The target was a DUF1876 domain-containing protein from Amycolatopsis.

Target sequence: MTQQTRNWQFDVTMDHEPRRTRAQIVLRAPEGYEFSGVGLAHRSGPARVSGYLALGRAMSDLTEELLEAAMIELEVEADRVWSS

Starting nanobody (numbered sequentially, not by an antibody scheme): DVQLVESGGGLVQPGGSLRLSCAASGDTFDIRVNGWYRQAPGKQRELVATIYSSGLIRYADSVKGRFTISRDNAKNTVYLQMNSLRPEDTAVYYCNARLPSEDPYYEDYWGQGTLVTVSS

Backbone model:
């Protein structure tokens, strides 16, 4: 079998509430695992600014979750090696 | 805002088991991380277990293999199953929820705690 591309999918939702913007990102791995990030920004000034801030914070939150998942996987593998 | 209520603490003999519950109410949709912490008399509060909204789980080394964290999303409840309890597990156990905030970017909410006493 030839190697194949593994696609990851993002779903981004932006909710513009009266006093804040909420962004949510859901990232789905090809195996079906799911990660997410959420960000909030106060609505003051131009609407696109709170949108950029909320989305940027959601991206940062997602990044932290992904890095934590990677660290957990590395710790599990190290424990198996040292225990064997 | 969220409110957290722990239950299930009590007195148990070494080697015994307890299951703690943490019921969340309020704006629970955005909870990013749930955790269990404990604090023994004269000691600092320490992390016991965390569960992320994704399902990722991490345990303190001292409880690995003995404690299991789980979550029931339909009931907005997080559990800590504690097996093979030892006297050193004696502490007040607190549940925690971390949510997004505008300032700072995260905010932690805490329950009032439930006492677990392991005594021979």

Every structure here, and every gain, loss or tie, was computed rather than measured.

The first candidate, Tyr105Phe in the binder's CDR3, came out level with the starting design in the prediction. Tyrosine had both hydrogen-bonded to and rested against the target's helical Arg57. Phenylalanine kept only the packing, suggesting that the hydroxyl contributed little. The starting design stayed as the baseline.

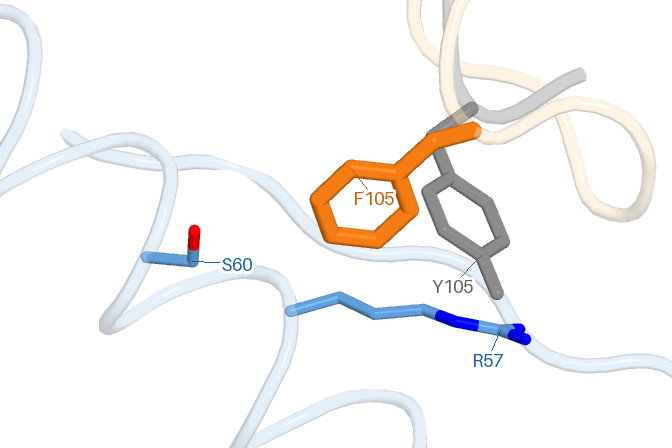
Tyr105Phe beside target Arg57 and Ser60, with the old side chain gray, the new one orange and target residues blue. The close-ups each come from a single predicted structure, whose polar contacts are dashed; some don't hold up in repeat predictions, and the text doesn't count them.

Asp30Tyr + Arg32Tyr + Tyr106Asn came out behind and was dropped. In CDR1, Asp30 had formed a salt bridge with target Arg22, while Arg32 had hydrogen-bonded to target Ser36, lain against Val38 and paired with helical Asp61 and Glu65. CDR3's Tyr106 had no consistent partner. The variant could not be placed reliably. Losing complementary charges was a plausible cause, though no change was isolated.

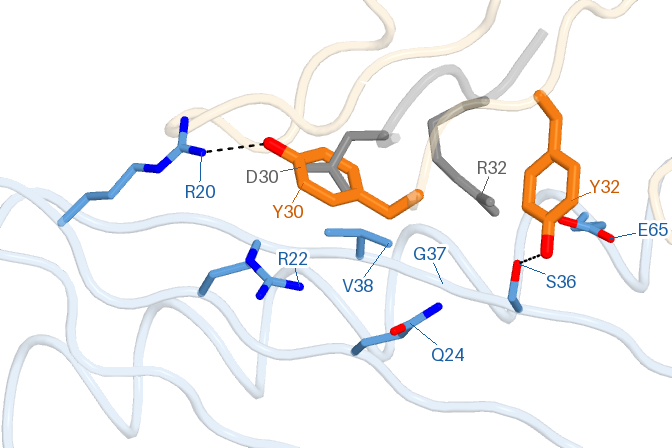
Arg32Tyr and Asp30Tyr, with target residues including Arg22, Ser36, Val38 and Glu65.

With Arg58Lys in CDR2, the prediction was essentially unchanged, and the baseline kept arginine. Arg58 had formed salt bridges with Glu68 and Glu75 on the target helix, whereas lysine held no lasting contact. Those bridges apparently carried little of the interface.

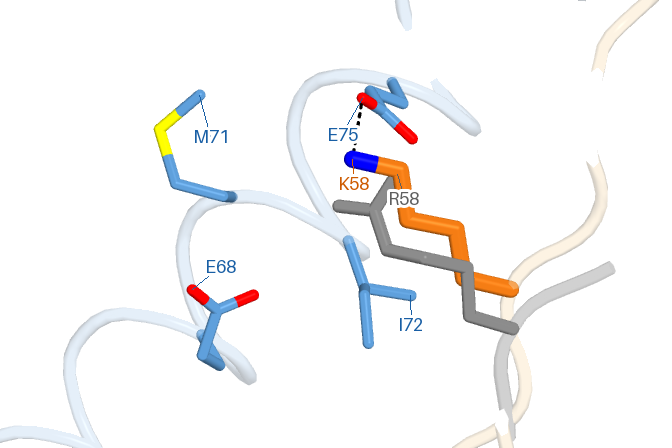
Arg58Lys near target Glu68, Met71, Ile72 and Glu75.

Ser53Gly + Tyr106Leu fell behind the baseline. CDR2's Ser53 had only grazed target Ser36 and Glu65, and binder Tyr106 had no regular contact, yet the variant lacked a dependable pose. The contacts did not explain this, although glycine may have loosened the loop.

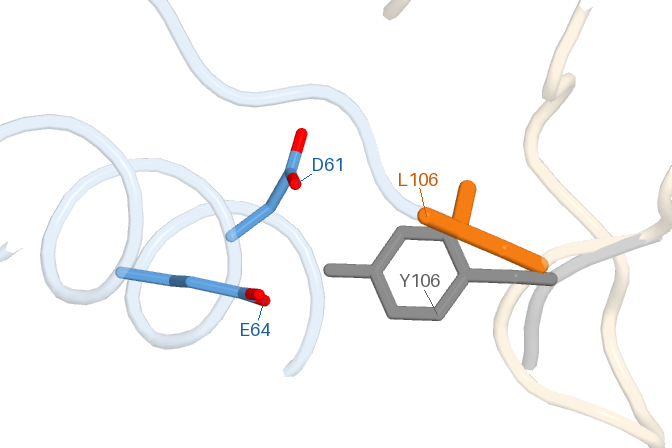
Tyr106Leu near target Asp61 and Glu64, with the variant overlaid on the earlier pose.

Tyr52Arg in CDR2 came out ahead in the prediction and became the baseline. Tyrosine had simply leaned on target Glu68. Arginine preserved that packing and added a salt bridge to Glu65. This face of the helix is strongly acidic, so a long side chain with a positive tip probably suited it better than a neutral ring.

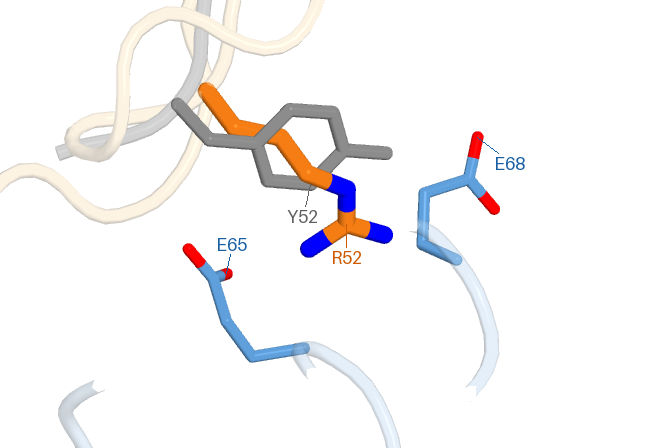
Tyr52Arg beside target Glu65 and Glu68.

Ser54Pro, in the same loop, moved ahead and was carried forward. Serine's hydrogen bond to target Glu65 disappeared, and proline found no steady partner. However, binder Arg52 gained salt bridges to target Asp61 and Glu68 and shifted its packing from Glu68 to Glu65, while binder Arg58 lost its bridge to Glu68. Proline restricts the backbone, so it may have helped indirectly by positioning Arg52 among the acids.

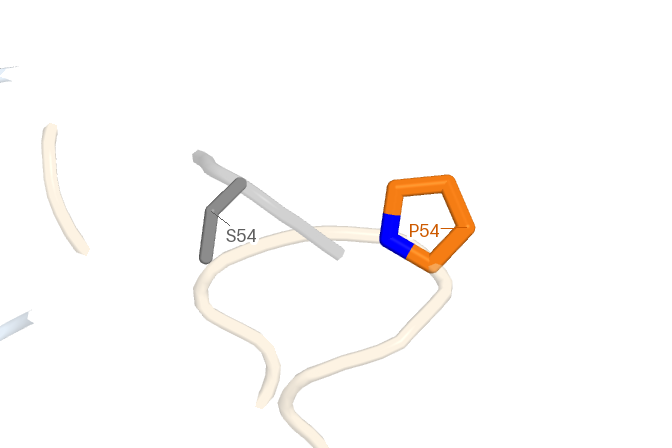
Ser54Pro, with the old binder overlaid on the new pose and no target residue near enough to draw.

Arg52Tyr + Tyr105Leu + Tyr106His landed far behind. In the baseline, binder Arg52 paired with target Asp61, Glu64, Glu65 and Glu68. In CDR3, Tyr105 lay against target Arg57, and Tyr106 now hydrogen-bonded to target Asp61 and Glu64. No trustworthy pose emerged for the variant. Removing the arginine likely hurt, but the CDR3 changes could have shared the blame.

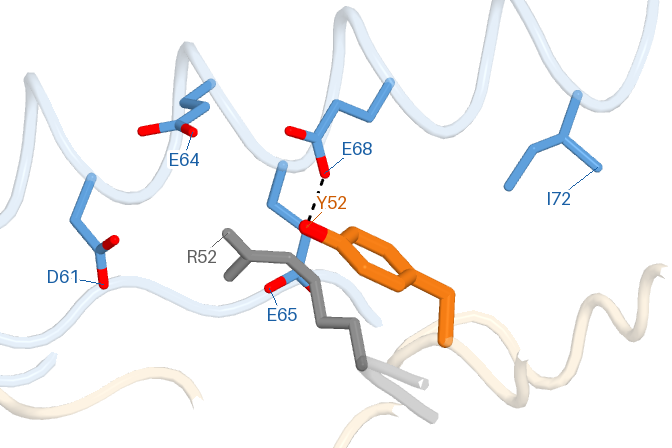
Arg52Tyr with target Asp61, Glu64, Glu65, Glu68 and Ile72.

Val33Ile in CDR1 came out far behind in the prediction and was set aside. Valine had made no sustained contact with the target, yet adding a single methylene left the binder's placement uncertain. The contacts offered no explanation for so large an effect.

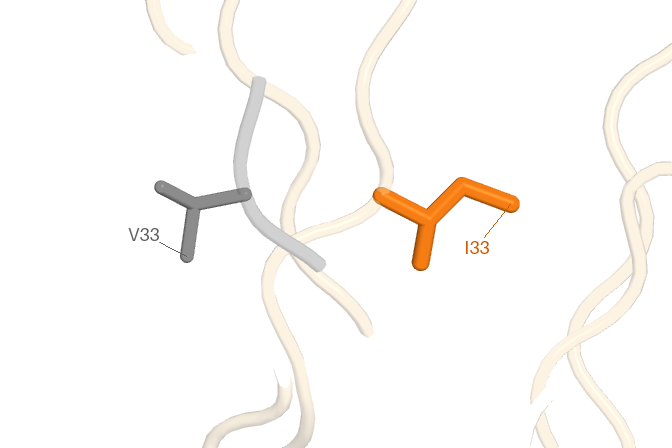
Val33Ile, with the variant overlaid on the earlier pose and no target residue near enough to draw.

The next candidate, Asp30Gln + Arg32Lys + Arg58His, trailed the baseline by a wide margin and had no reliable pose. Glutamine removed the charge that had paired with target Arg22. Lysine stayed positive but lacked the branched guanidinium that probably let Arg32 engage target Ser36, Asp61 and Glu65 together. Histidine replaced an arginine that had touched target Glu68 and Ile72 and bridged to Glu75. The individual costs could not be separated.

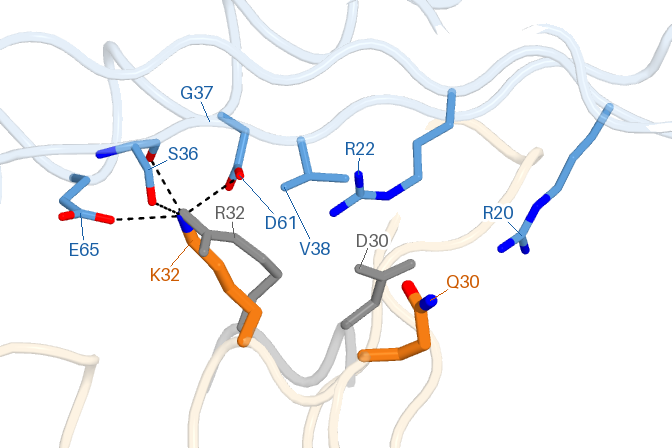
Arg32Lys and Asp30Gln, with target residues including Arg22, Ser36, Asp61 and Glu65.

Asp30Glu + Asp103Tyr finished behind, leaving the baseline in place. The longer acid at binder position 30 paired with target Arg20 instead of Arg22, and CDR3 position 103 had no stable contact before or after. Binder Tyr106 also lost its hydrogen bond and packing with target Asp61, which may have contributed to the decline.

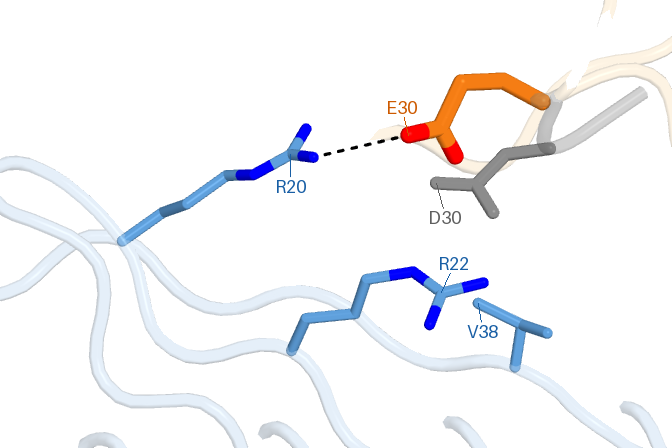
Asp30Glu beside target Arg20, Arg22 and Val38.

The prediction put Val33Ile + Asp103Tyr + Pro104Gly ahead, and all three changes entered the baseline. Ile33 still had no steady target contact, but Tyr103 now rested on target His42, and Gly104 brushed target Arg57. Binder Glu102 gained a backbone-to-backbone hydrogen bond with His42, a strand residue, and packing against target Arg20, while binder Phe29 settled against target Arg22. In exchange, Glu102 left target Leu40 and binder Tyr105 left Arg57.

Replacing proline may have freed CDR3 to meet the strand, though that change was never tested alone. Val33Ile and Asp103Tyr had both appeared in losing candidates, so their effects seemed to depend on the surrounding sequence.

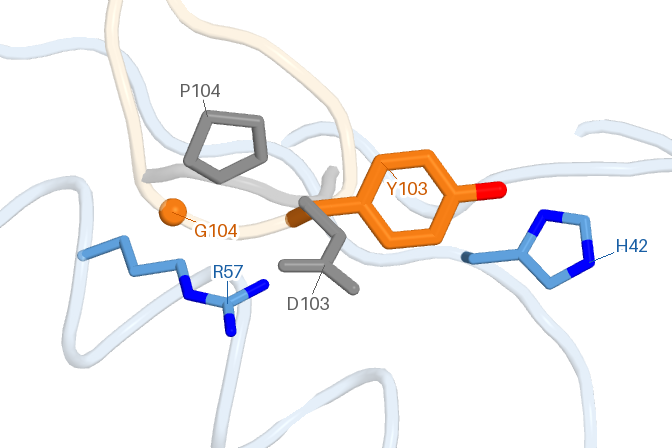
Asp103Tyr and Pro104Gly with target His42 and Arg57.

Arg32Trp + Pro100Ser + Tyr103Ala came out far behind and was discarded. No convincing pose was found. Tryptophan could not reproduce Arg32's salt bridges to target Asp61 and Glu65, serine replaced a proline that had covered target Val38 and Leu40, and alanine removed the ring against target His42. Any of these losses could have mattered.

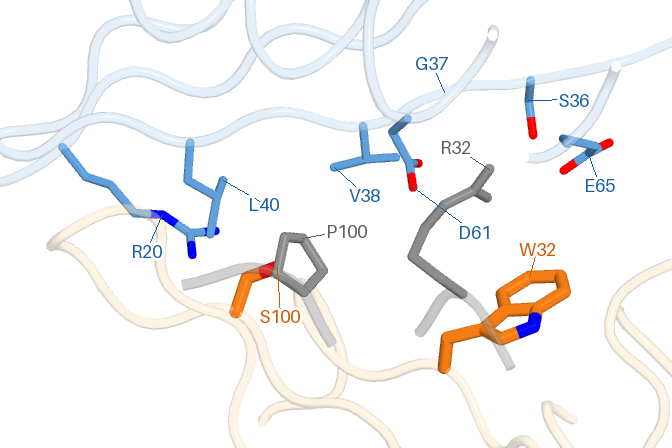
Arg32Trp and Pro100Ser overlaid on the earlier pose, with target residues including Ser36, Val38, Leu40, Asp61 and Glu65.

Asp30Glu + Gly104Asp pulled ahead in the prediction and became the baseline. By then binder Asp30 reached both target Arg20 and Arg22, and glutamate kept those bridges. Asp104 made a backbone hydrogen bond with target Arg57. Elsewhere in CDR3, Tyr103 gained a hydrogen bond to target His42, and Glu102 and Tyr105 regained their packing on target Leu40 and Arg57, respectively. Packing was lost between binder Phe29 and target Arg22, and between binder Arg32 and target Asp61. A better-seated CDR3 was a reasonable explanation, but the credit belonged to the pair.

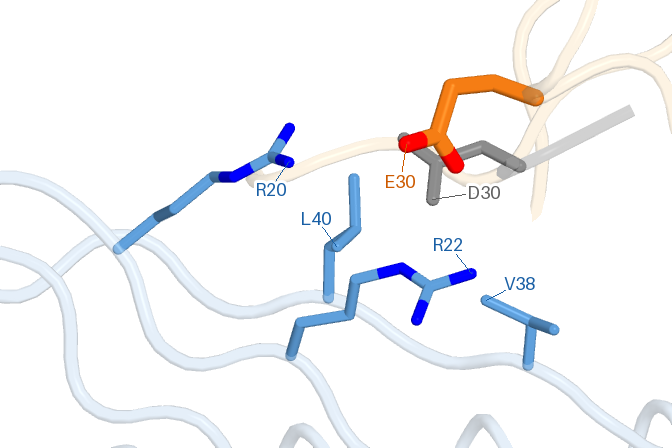
Asp30Glu with target Arg20, Arg22, Val38 and Leu40.

Gly55Asp in CDR2 roughly tied with the baseline and was not kept. Both residues only skimmed target Ile72, consistent with a peripheral position where the added charge had no partner.

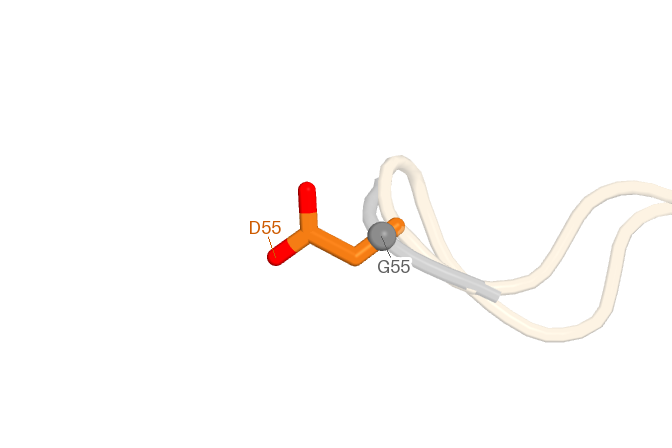
Gly55Asp, with no target residue near enough to draw.

Glu30Tyr put the design far behind in the prediction. Tyrosine hydrogen-bonded to target Arg20 and Arg22 and lay against them and Val38, but the salt bridges were gone. Binder Glu102 lost target Leu40, and Asp104 lost its backbone bond with target Arg57. New contacts from binder Arg32 to target Asp61 and from binder Arg58 to target Glu75 did not compensate. This isolated change suggested that the target's arginine pair needed a negative charge more than extra contact surface.

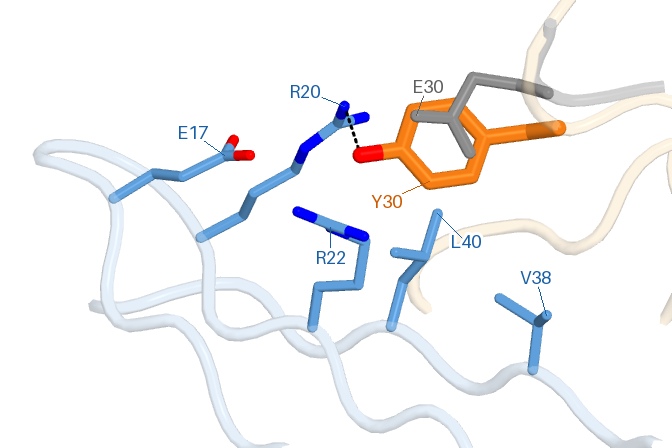
Glu30Tyr with target Glu17, Arg20, Arg22, Val38 and Leu40.

Arg52Tyr + Arg58Ser + Asp104Ser ended up far behind the baseline. Tyr52 merely rested on target Glu68, giving up arginine's salt bridges along the helix. Ser58 hardly reached Glu68, and binder Leu56 lost its packing on target Glu65. Ser104 retained the backbone bond with target Arg57. Given the earlier gain from Tyr52Arg alone, the reversal at position 52 was the likeliest main cause.

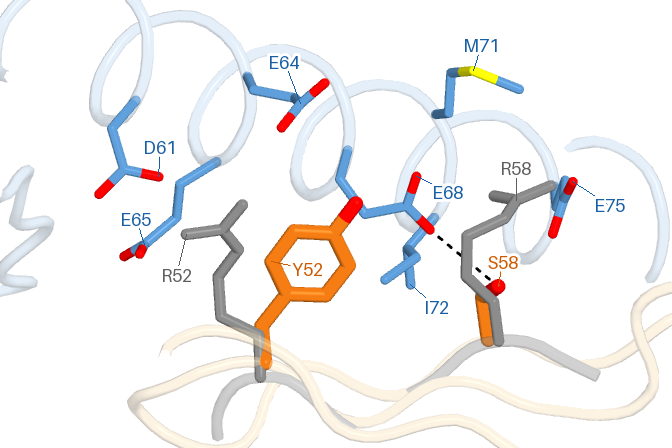
Arg52Tyr and Arg58Ser, with target residues including Asp61, Glu64, Glu65, Glu68 and Glu75.

Ile57Tyr + Arg58Ile + Glu102Asn came out far behind, with no credible placement on the target. In CDR2, Ile57 had lightly touched target Ile72, and Arg58 had leaned on Glu68. CDR3's Glu102 had been more involved, packing against target Arg20, Leu40 and His42 and hydrogen-bonding with His42 and Arg57. The shorter, neutral asparagine may have disturbed that arrangement, although the CDR2 changes could also have been responsible.

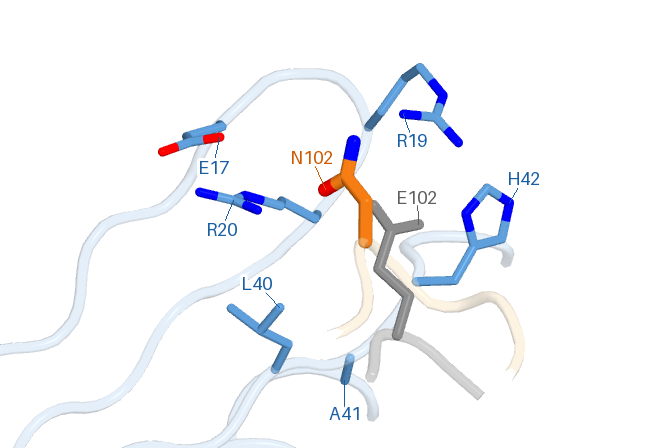
Glu102Asn overlaid on the earlier pose, with target residues including Arg20, Leu40 and His42.

The best design overall carried Asp30Glu + Val33Ile + Tyr52Arg + Ser54Pro + Asp103Tyr + Pro104Asp. It came out far ahead of the start in the prediction, with moderate confidence in its modelled interface.

Final sequence: DVQLVESGGGLVQPGGSLRLSCAASGDTFEIRINGWYRQAPGKQRELVATIRSPGLIRYADSVKGRFTISRDNAKNTVYLQMNSLRPEDTAVYYCNARLPSEYDYYEDYWGQGTLVTVSS

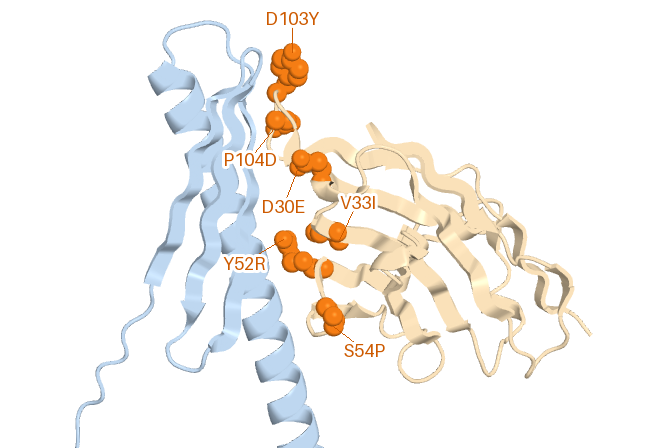
The whole final complex, with the target pale blue, the binder pale orange and side chains that differ from the start as orange spheres.

The predictions favored a binder that matched two oppositely charged patches. The target's acidic helix, from Asp61 to Glu68, was best served by arginine at binder position 52, apparently helped by proline at 54. Binder Arg32 linked that helix to the strand at Ser36, though its replacements were only tested in combinations. The target's Arg20 and Arg22 favored an acid at binder position 30.

In CDR3, the favored arrangement had Pro100 over the target's hydrophobic Val38 and Leu40, Glu102 and an aromatic residue at 103 against target His42, Asp104 and a ring at 105 beside target Arg57, and Tyr106 hydrogen-bonding to the helix acids. Binder positions 55, 58 and 105 tolerated aspartate, lysine and phenylalanine, respectively. Above all, the predictions argued against trading the charges at binder positions 30, 32 and 52 for aromatic bulk, and against assuming that a residue without target contacts was safe to change.